# Designing a nanobody against a DUF5783 family protein

Target, a DUF5783 family protein from Halomicroarcula laminariae: MTDFDPEQFEDKYANYFPQLQKAYQQAFEVMNDRYDSELVHAIDQQILNESEPFYDDDQGFYVELPESPVDRLTAIIVDDEKLSTVLEEYVGQIETELHDIFGVER

Starting nanobody, numbered sequentially along the chain: QVQLVESGGGLVQAGGSLRLSCAASGFTVSDYNNHWYRQAPGKEREWVAAITKSGGETHYADSVKGRFTISRDNAKNTVYLQMNSLKPEDTAVYYCNVSDNLFGSPGDTYWGQGTQVTVSS

Computed backbone of the complex, before any changes:
């Protein structure tokens, strides 16, 4: 468990890169065990590569996706509704891992 | 064959400068986020700097911010780390790495073999 300082999260990559890395990697492992590995890799590589984690005192940790995230996936053919569902779950898993790693209640 | 080769390390006096190179073959560096890490004897490997796939963002560890600059030359398929105002605390083996996700997704991470930087007082 990491001592979390919201002011230090304003420079999050300088202060918390290993924790951010752990959160994304643990979420990847959960999703990769739950869904088709090719789909999870494509989401990570084509959508989440431009995502950004943030913190807000009221919301806690949240992840912003790039614009038009569903349209960014080109490595695999998948139904848009299924992609949206899996992506939402994956983002939720990253947010869960962030809360757990930093010790912040959701 | 996919390969990353670091070079440019050496012995330098405190306050001096070095430029490290990470030459890639078998893939295009601009398809990935590029990182530098370092590892001092008896310590865990620590992240130093990143440049995004697009080249539009650079990020630095607090201990090197303002002194080190990551850059990339796509024509030479090479990533650089310009290290200025070197301190003895910067002594380490420096490694380059690429990743699909800025945080290094497990499936597509490549590492170089490292180059030694020694900063004498």
């Amino acid at each position: 468990m990491t001592d979390f300082d919201p002011e230090q999260f304003e420079d999050k990559y300088a202060n918390y890169f290993p924790q951010l890395q752990k959160a994304y990697q643990q979420a990847f492992e959960v999703m990769n065990d739950r869904y088709d590995s090719e789909l999870v890799h494509a989401i990570d590589q084509q959508i989440l590569n431009e995502s950004e984690p943030f913190y807000d005192d009221d919301q806690g940790f949240y992840v912003e996706l790039p614009e038009s995230p569903v349209d960014r996936l080109t490595a695999i053919i998948v139904d848009d509704e299924k992609l949206s569902t899996v992506l939402e779950e994956y983002v939720g898993q990253i947010e869960t891992e962030l809360h757990d790693i930093f010790g912040v209640e959701r | 064959q996919v390969q990353l080769v670091e070079s440019g390390g050496g012995l330098v006096q405190a306050g001096g400068s070095l430029r490290l190179s990470c030459a890639a073959s078998g893939f295009t560096v601009s398809d990935y986020n590029n990182h530098w890490y370092r590892q001092a004897p008896g310590k865990e490997r620590e992240w130093v700097a990143a440049i995004t796939k697009s080249g539009g963002e650079t990020h630095y560890a607090d201990s090197v911010k303002g002194r080190f600059t990551i850059s990339r030359d796509n024509a030479k398929n090479t990533v650089y780390l310009q290290m200025n105002s070197l301190k003895p605390e910067d002594t380490a083996v420096y490694y380059c790495n690429v990743s699909d996700n800025l945080f290094g997704s497990p499936g597509d991470t490549y590492w170089g073999q490292g180059t030694q930087v020694t900063v004498s007082s």

All structures and binding effects described here are computed predictions rather than measurements.

## CDR3 and the target's helices

Problem: Binder Asn101 hydrogen-bonds to target Asp44. What follows from mutating Asn101 to Ile?

Solution: The calculation disfavors it, so the starting design remains the current lead. No reliable pose emerges, perhaps because isoleucine's side chain cannot hydrogen-bond to the carboxylate.

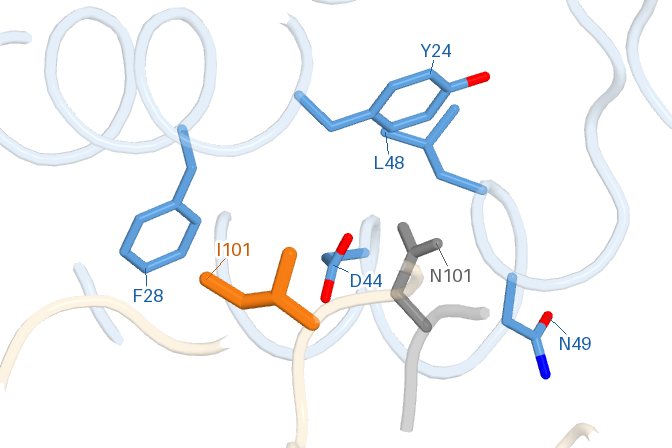
Asn101 to Ile (old side chain gray, new orange), with target residues including Asp44 and Asn49 in blue. Only one of the repeated predictions is pictured each time, with dashes for its possible hydrogen bonds; the text counts only contacts that most of the models share.

Problem: Binder Ser105 also hydrogen-bonds to target Asp44. How does Ser105 to Gly fare?

Solution: The calculation is about neutral, and the mutation is not kept. The hydroxyl may be dispensable here, although the new pose is uncertain.

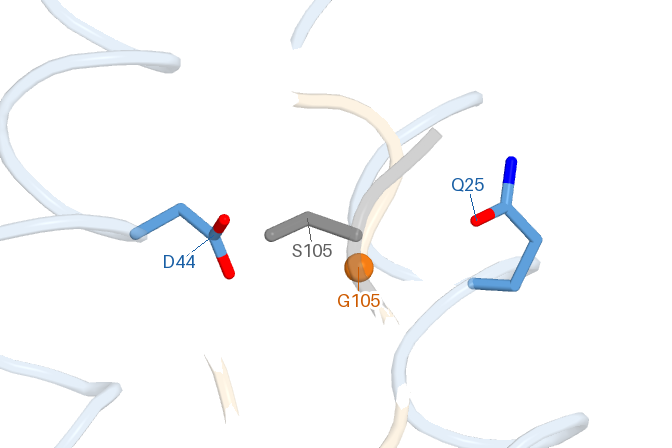
Ser105 to Gly, with target Gln25 and Asp44.

Problem: Binder Phe103 rests against target Tyr13, Phe17, Leu20, Gln21 and Tyr24, its backbone hydrogen-bonding to Gln21. Ser54 in CDR2 has no steady partner. What about Ser54 to Asp with Phe103 to Leu?

Solution: The pair is favored and becomes the current lead. Asp54 stays free, while Leu103 occupies the same patch without the Tyr13 contact or backbone bond. The pose shifts, breaking binder Lys65's salt bridge to target Asp11 but adding a hydrogen bond from binder Asp100's backbone to target Gln45. Smaller leucine may let CDR3 settle better, though neither mutation is tested alone.

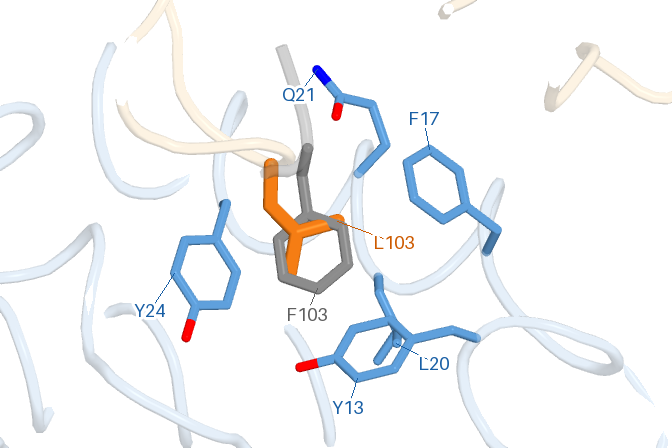
Phe103 to Leu, with target Phe17, Leu20, Gln21 and Tyr24.

Problem: Binder Asp100 lies against target Gln45, besides making that backbone bond. What does Asp100 to Leu do?

Solution: The calculation strongly favors it, and it is carried forward. Leu100 keeps these contacts, and binder His59 now meets target Tyr13. Leucine probably covers the glutamine's methylene groups without the cost of partly burying a charge.

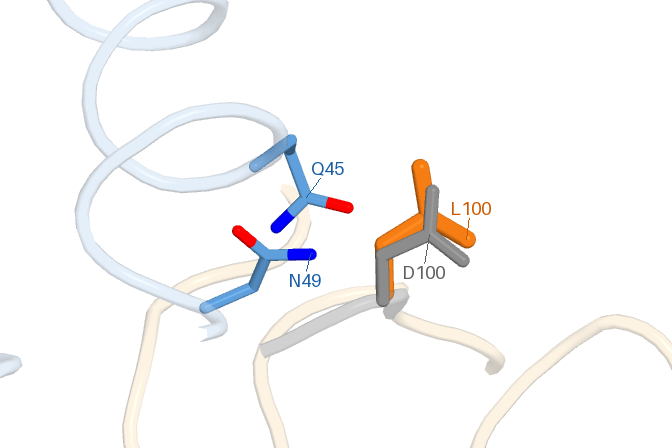
Asp100 to Leu, with target Gln45 and Asn49.

Problem: Binder Asn101 touches target Asp44 and Asn49, hydrogen-bonding to Asp44's side chain and backbone. Binder Leu102 touches target Phe17. How do Asn101 to Ser and Leu102 to Phe fare together?

Solution: This step is favored, and both mutations join the current lead. In a shifted pose, Ser101 bonds to target Asp44, while Phe102 contacts target Tyr13 and Phe17. Phe102's backbone and binder Asn33 hydrogen-bond to target Asn49. Aromatic packing, a more compact hydrogen-bond donor, or both may account for the gain.

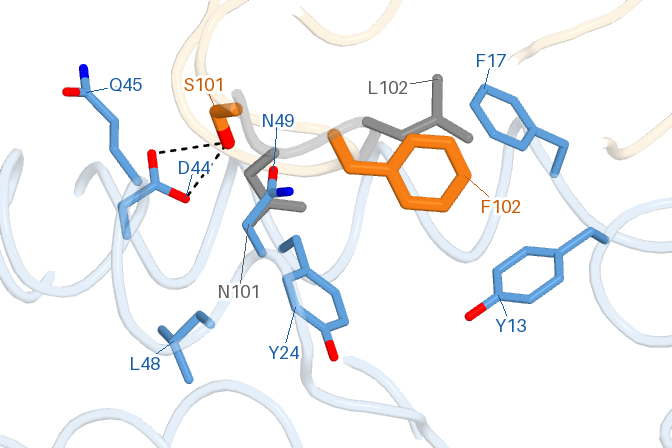
Asn101 to Ser and Leu102 to Phe, with target Tyr13, Phe17, Asp44 and Asn49.

## CDR3 and its neighboring loops

Problem: Binder Asp54 now sits against the like-charged target Glu50, and binder Leu103 contacts target Tyr13, Phe17, Leu20, Gln21 and Tyr24. What comes of Asp54 to Glu with Leu103 to Ile?

Solution: The pair is strongly disfavored and dropped. Glu54 has no steady contact, Ile103 trades target Phe17 for Pro53, and binder Lys53 and Gly104 lose hydrogen bonds to the target. Isoleucine's branching near the backbone may fit this largely hydrophobic patch poorly, but Glu54 could contribute.

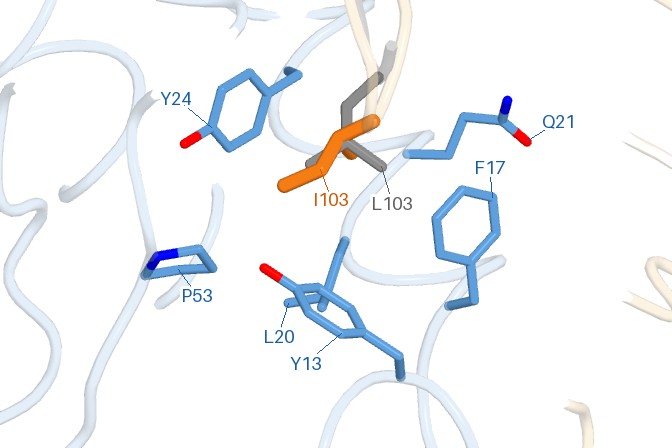
Leu103 to Ile, with target Phe17, Leu20, Tyr24 and Pro53.

Problem: Binder His59 touches target Tyr13, and binder Leu100 touches target Gln45. What happens with His59 to Val and Leu100 to Ser?

Solution: The calculation strongly disfavors them, so the current lead stands. Both positions keep their partners, but binder Lys53 loses its bond to target Gln45's backbone. The smaller side chains plausibly cover less surface.

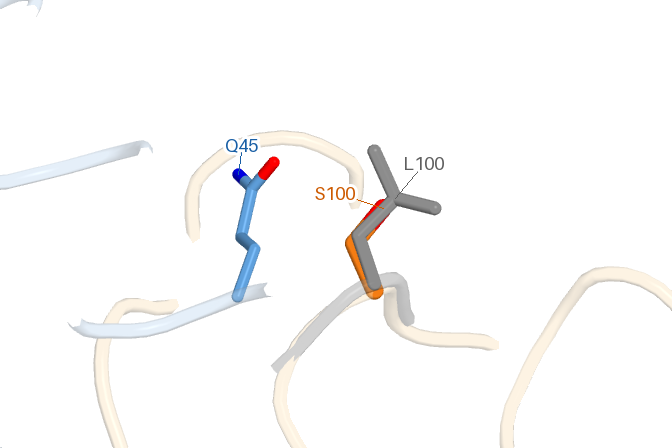
Leu100 to Ser, with target Gln45.

Problem: Binder Ser105 touches target Phe28 and bonds through its backbone to target Asp44. Binder His59 meets target Tyr13, and binder Leu103 fills the hydrophobic patch. What about His59 to Tyr, Leu103 to Gly and Ser105 to Asp?

Solution: This combination is strongly disfavored and set aside. Its pose is unresolved, but glycine presumably leaves the patch empty, and Asp105 may repel target Asp44.

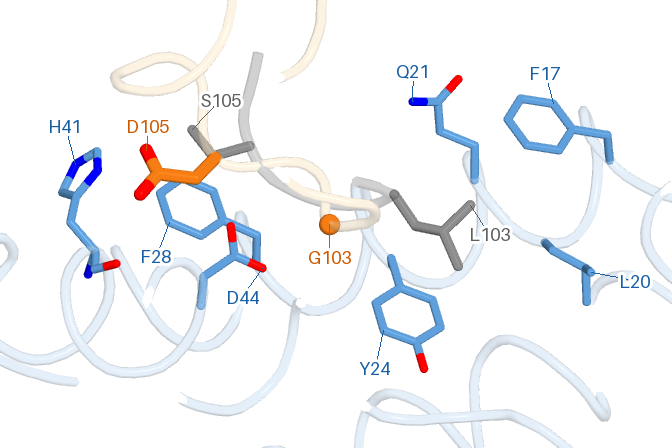
Leu103 to Gly and Ser105 to Asp, with target Leu20, Tyr24, Phe28 and Asp44.

Problem: Binder Asn33 and Ser101 hydrogen-bond to target Asn49 and Asp44 respectively, while binder His59 touches target Tyr13. How do Asn33 to Tyr, His59 to Met and Ser101 to Asn fare?

Solution: Together they are strongly disfavored, and none is kept. Asn101 recovers its earlier contacts, but Tyr33 and Met59 have no steady partners, and binder Lys53 and Leu100 lose their contacts with target Gln45. Those losses seem to outweigh the extra bonding at 101.

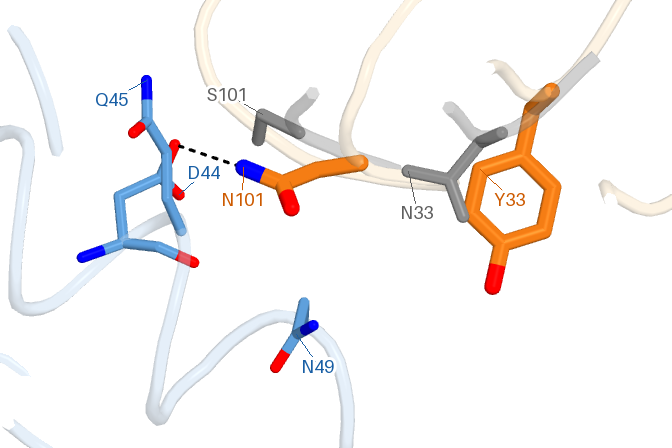
Ser101 to Asn and Asn33 to Tyr, with target Asp44, Gln45 and Asn49.

Problem: Binder Ser105 lies against target Phe28 and bonds to target Asp44. What does Ser105 to Arg do alone?

Solution: Strongly disfavored by the calculation, it is discarded. No dependable pose is found. Despite the nearby negative charge, arginine may be too bulky for this spot.

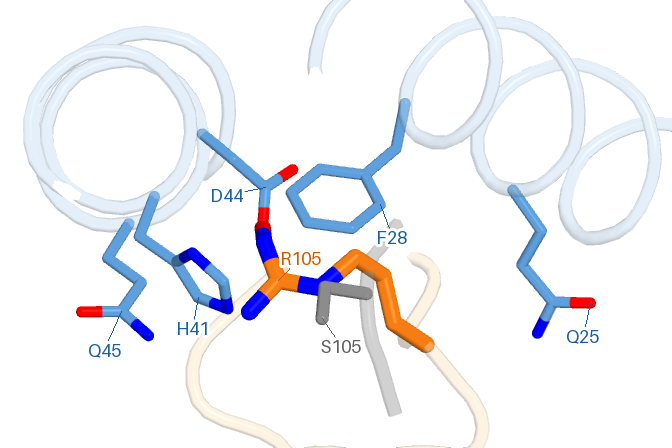
Ser105 to Arg, with target Phe28, His41 and Asp44.

Problem: Binder Val29 has no steady contact, binder Lys53 bonds to target Gln45's backbone, and binder Pro106 grazes target Gln25. What follows from Val29 to Leu, Lys53 to Arg and Pro106 to Glu?

Solution: The calculation favors this step, and all three enter the current lead. Arg53 keeps the hydrogen bond, Leu29 stays free, and Glu106 only brushes target Gln25. These unchanged contacts do not explain the gain.

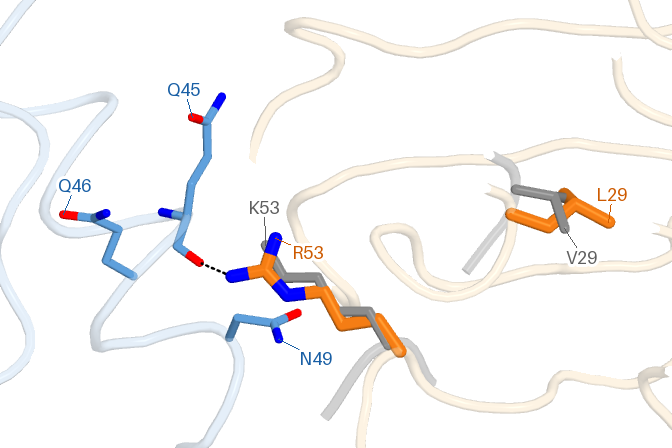
Lys53 to Arg and Val29 to Leu, with target Gln45, Gln46 and Asn49.

## Around target Tyr24, Asp44 and Gln45

Problem: Binder Ser101 bonds to target Asp44, and binder Leu103 fills the patch around target Tyr24. What about Ser101 to Asp with Leu103 to Gly?

Solution: The pair is strongly disfavored, leaving the current lead unchanged. The pose is uncertain, but facing carboxylates and lost hydrophobic packing are both likely costs.

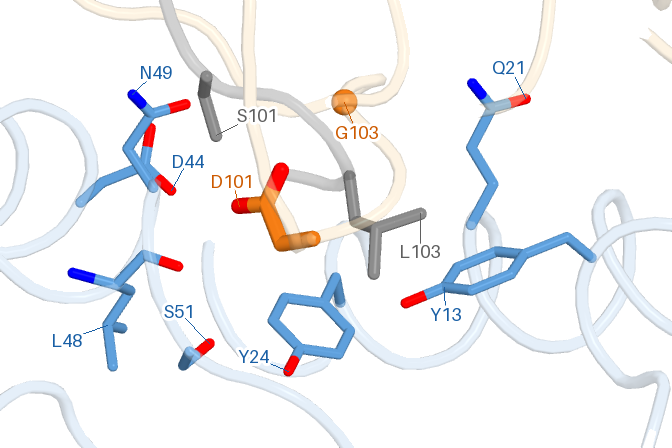
Leu103 to Gly and Ser101 to Asp, with target Tyr13, Tyr24 and Asp44.

Problem: Binder Thr109 has no steady partner, whereas binder Ser101 has target Asp44. How does Ser101 to Asn fare alongside Thr109 to Asn?

Solution: The calculation strongly disfavors the pair, and neither is retained. Asn109 stays free, and Asn101 adds a bond to target Asp44's backbone. However, binder Asn33 and Phe102 lose their bonds to target Asn49, as does binder Arg53 to target Gln45. The larger residue at 101 may disturb the surrounding network.

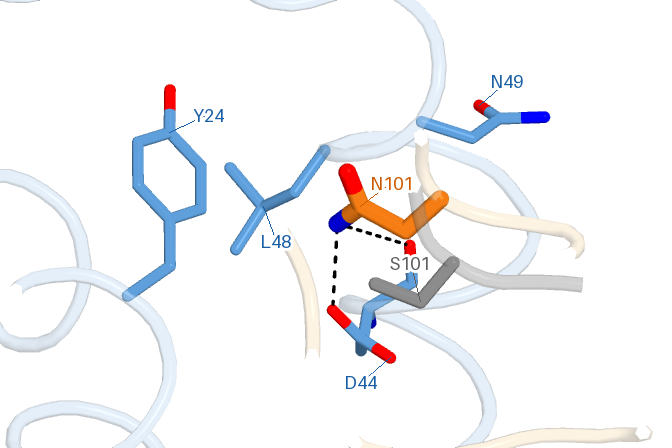
Ser101 to Asn, with target Asp44 and Asn49.

Problem: Binder Asn33 bonds to target Asn49. Binder Ser105 touches target Phe28 and now bonds to target Asp44 through both hydroxyl and backbone. What comes of Asn33 to Val with Ser105 to Ala?

Solution: This step is disfavored and not adopted. Val33 hardly reaches target Asn49, Ala105 keeps only the packing and backbone bond, and binder Asp108 loses its bond to target Gln45. Lost hydrogen bonding is the probable cost, perhaps mainly at 33, since Gly105 is about neutral in the starting design.

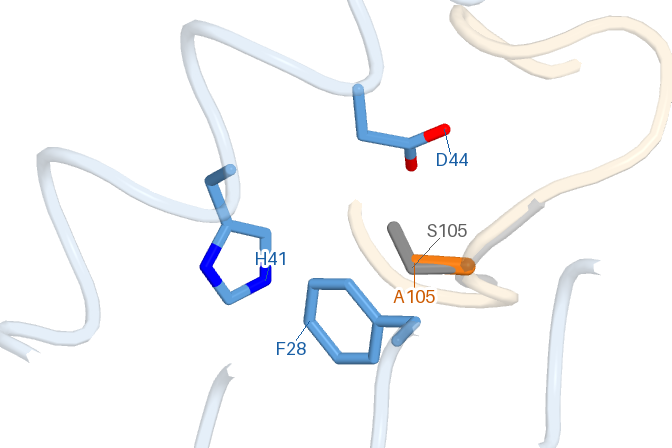
Ser105 to Ala, with target Phe28, His41 and Asp44.

Problem: Binder Leu103 occupies the hydrophobic patch, while binder Glu106 skims target Gln25. What happens with Leu103 to Gln and Glu106 to Gln?

Solution: They are strongly disfavored together, and the current lead holds. No trustworthy pose results. A polar amide in the patch seems a likelier cause than the peripheral mutation.

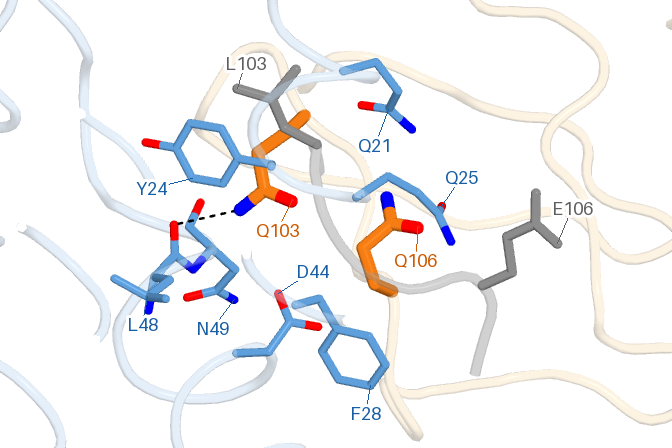
Leu103 to Gln and Glu106 to Gln, with target Gln21, Tyr24 and Gln25.

Problem: Binder Leu100 rests against target Gln45. What does Leu100 to Thr do?

Solution: The calculation strongly disfavors it, so leucine stays. Thr100 still touches target Gln45, and binder Leu103 gains contact with target Pro53. As with aspartate and serine, a short polar side chain probably covers the glutamine less well.

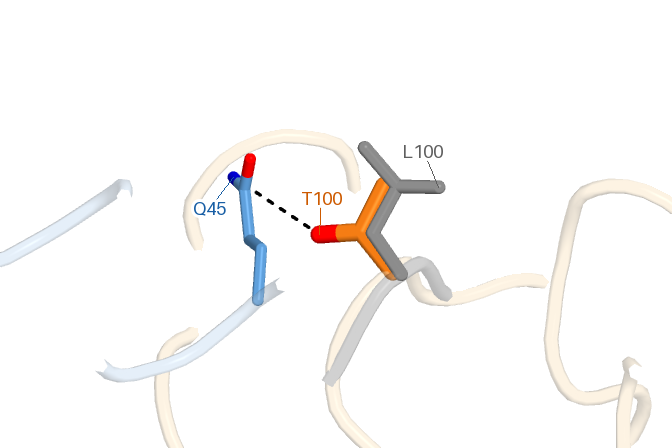
Leu100 to Thr, with target Gln45.

## The whole interface

The best design is strongly favored over the start by the calculation. It carries Val29 to Leu, Lys53 to Arg, Ser54 to Asp, Asp100 to Leu, Asn101 to Ser, Leu102 to Phe, Phe103 to Leu and Pro106 to Glu.

Its sequence: QVQLVESGGGLVQAGGSLRLSCAASGFTLSDYNNHWYRQAPGKEREWVAAITRDGGETHYADSVKGRFTISRDNAKNTVYLQMNSLKPEDTAVYYCNVSLSFLGSEGDTYWGQGTQVTVSS

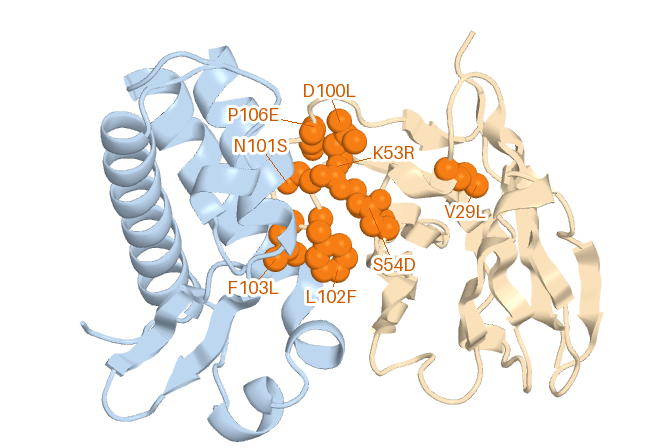
The final complex, with the target pale blue, the binder pale orange and the mutated side chains as orange spheres.

The predictions favor an interface carried by CDR3. The clearest preference is leucine at binder position 100, against target Gln45. Combined mutations also suggest a small hydrogen-bond donor at 101 for target Asp44, an aromatic ring at 102 for target Tyr13 and Phe17, and leucine at 103 for the hydrophobic patch. Binder position 105 appears to need a small residue.

Around this core, the favored model has binder Asn33, Tyr37 and Arg53 hydrogen-bonding to target Asn49, Gln21 and Gln45 respectively. Binder His35, Trp47 and His59 meet the target's aromatic rings, and binder Lys65 pairs with target Asp11.

The predictions argue against short polar residues at binder position 100, isoleucine at 101 and arginine at 105. Less directly, they disfavor asparagine or aspartate at 101, aspartate at 105, and glycine, isoleucine or glutamine at 103.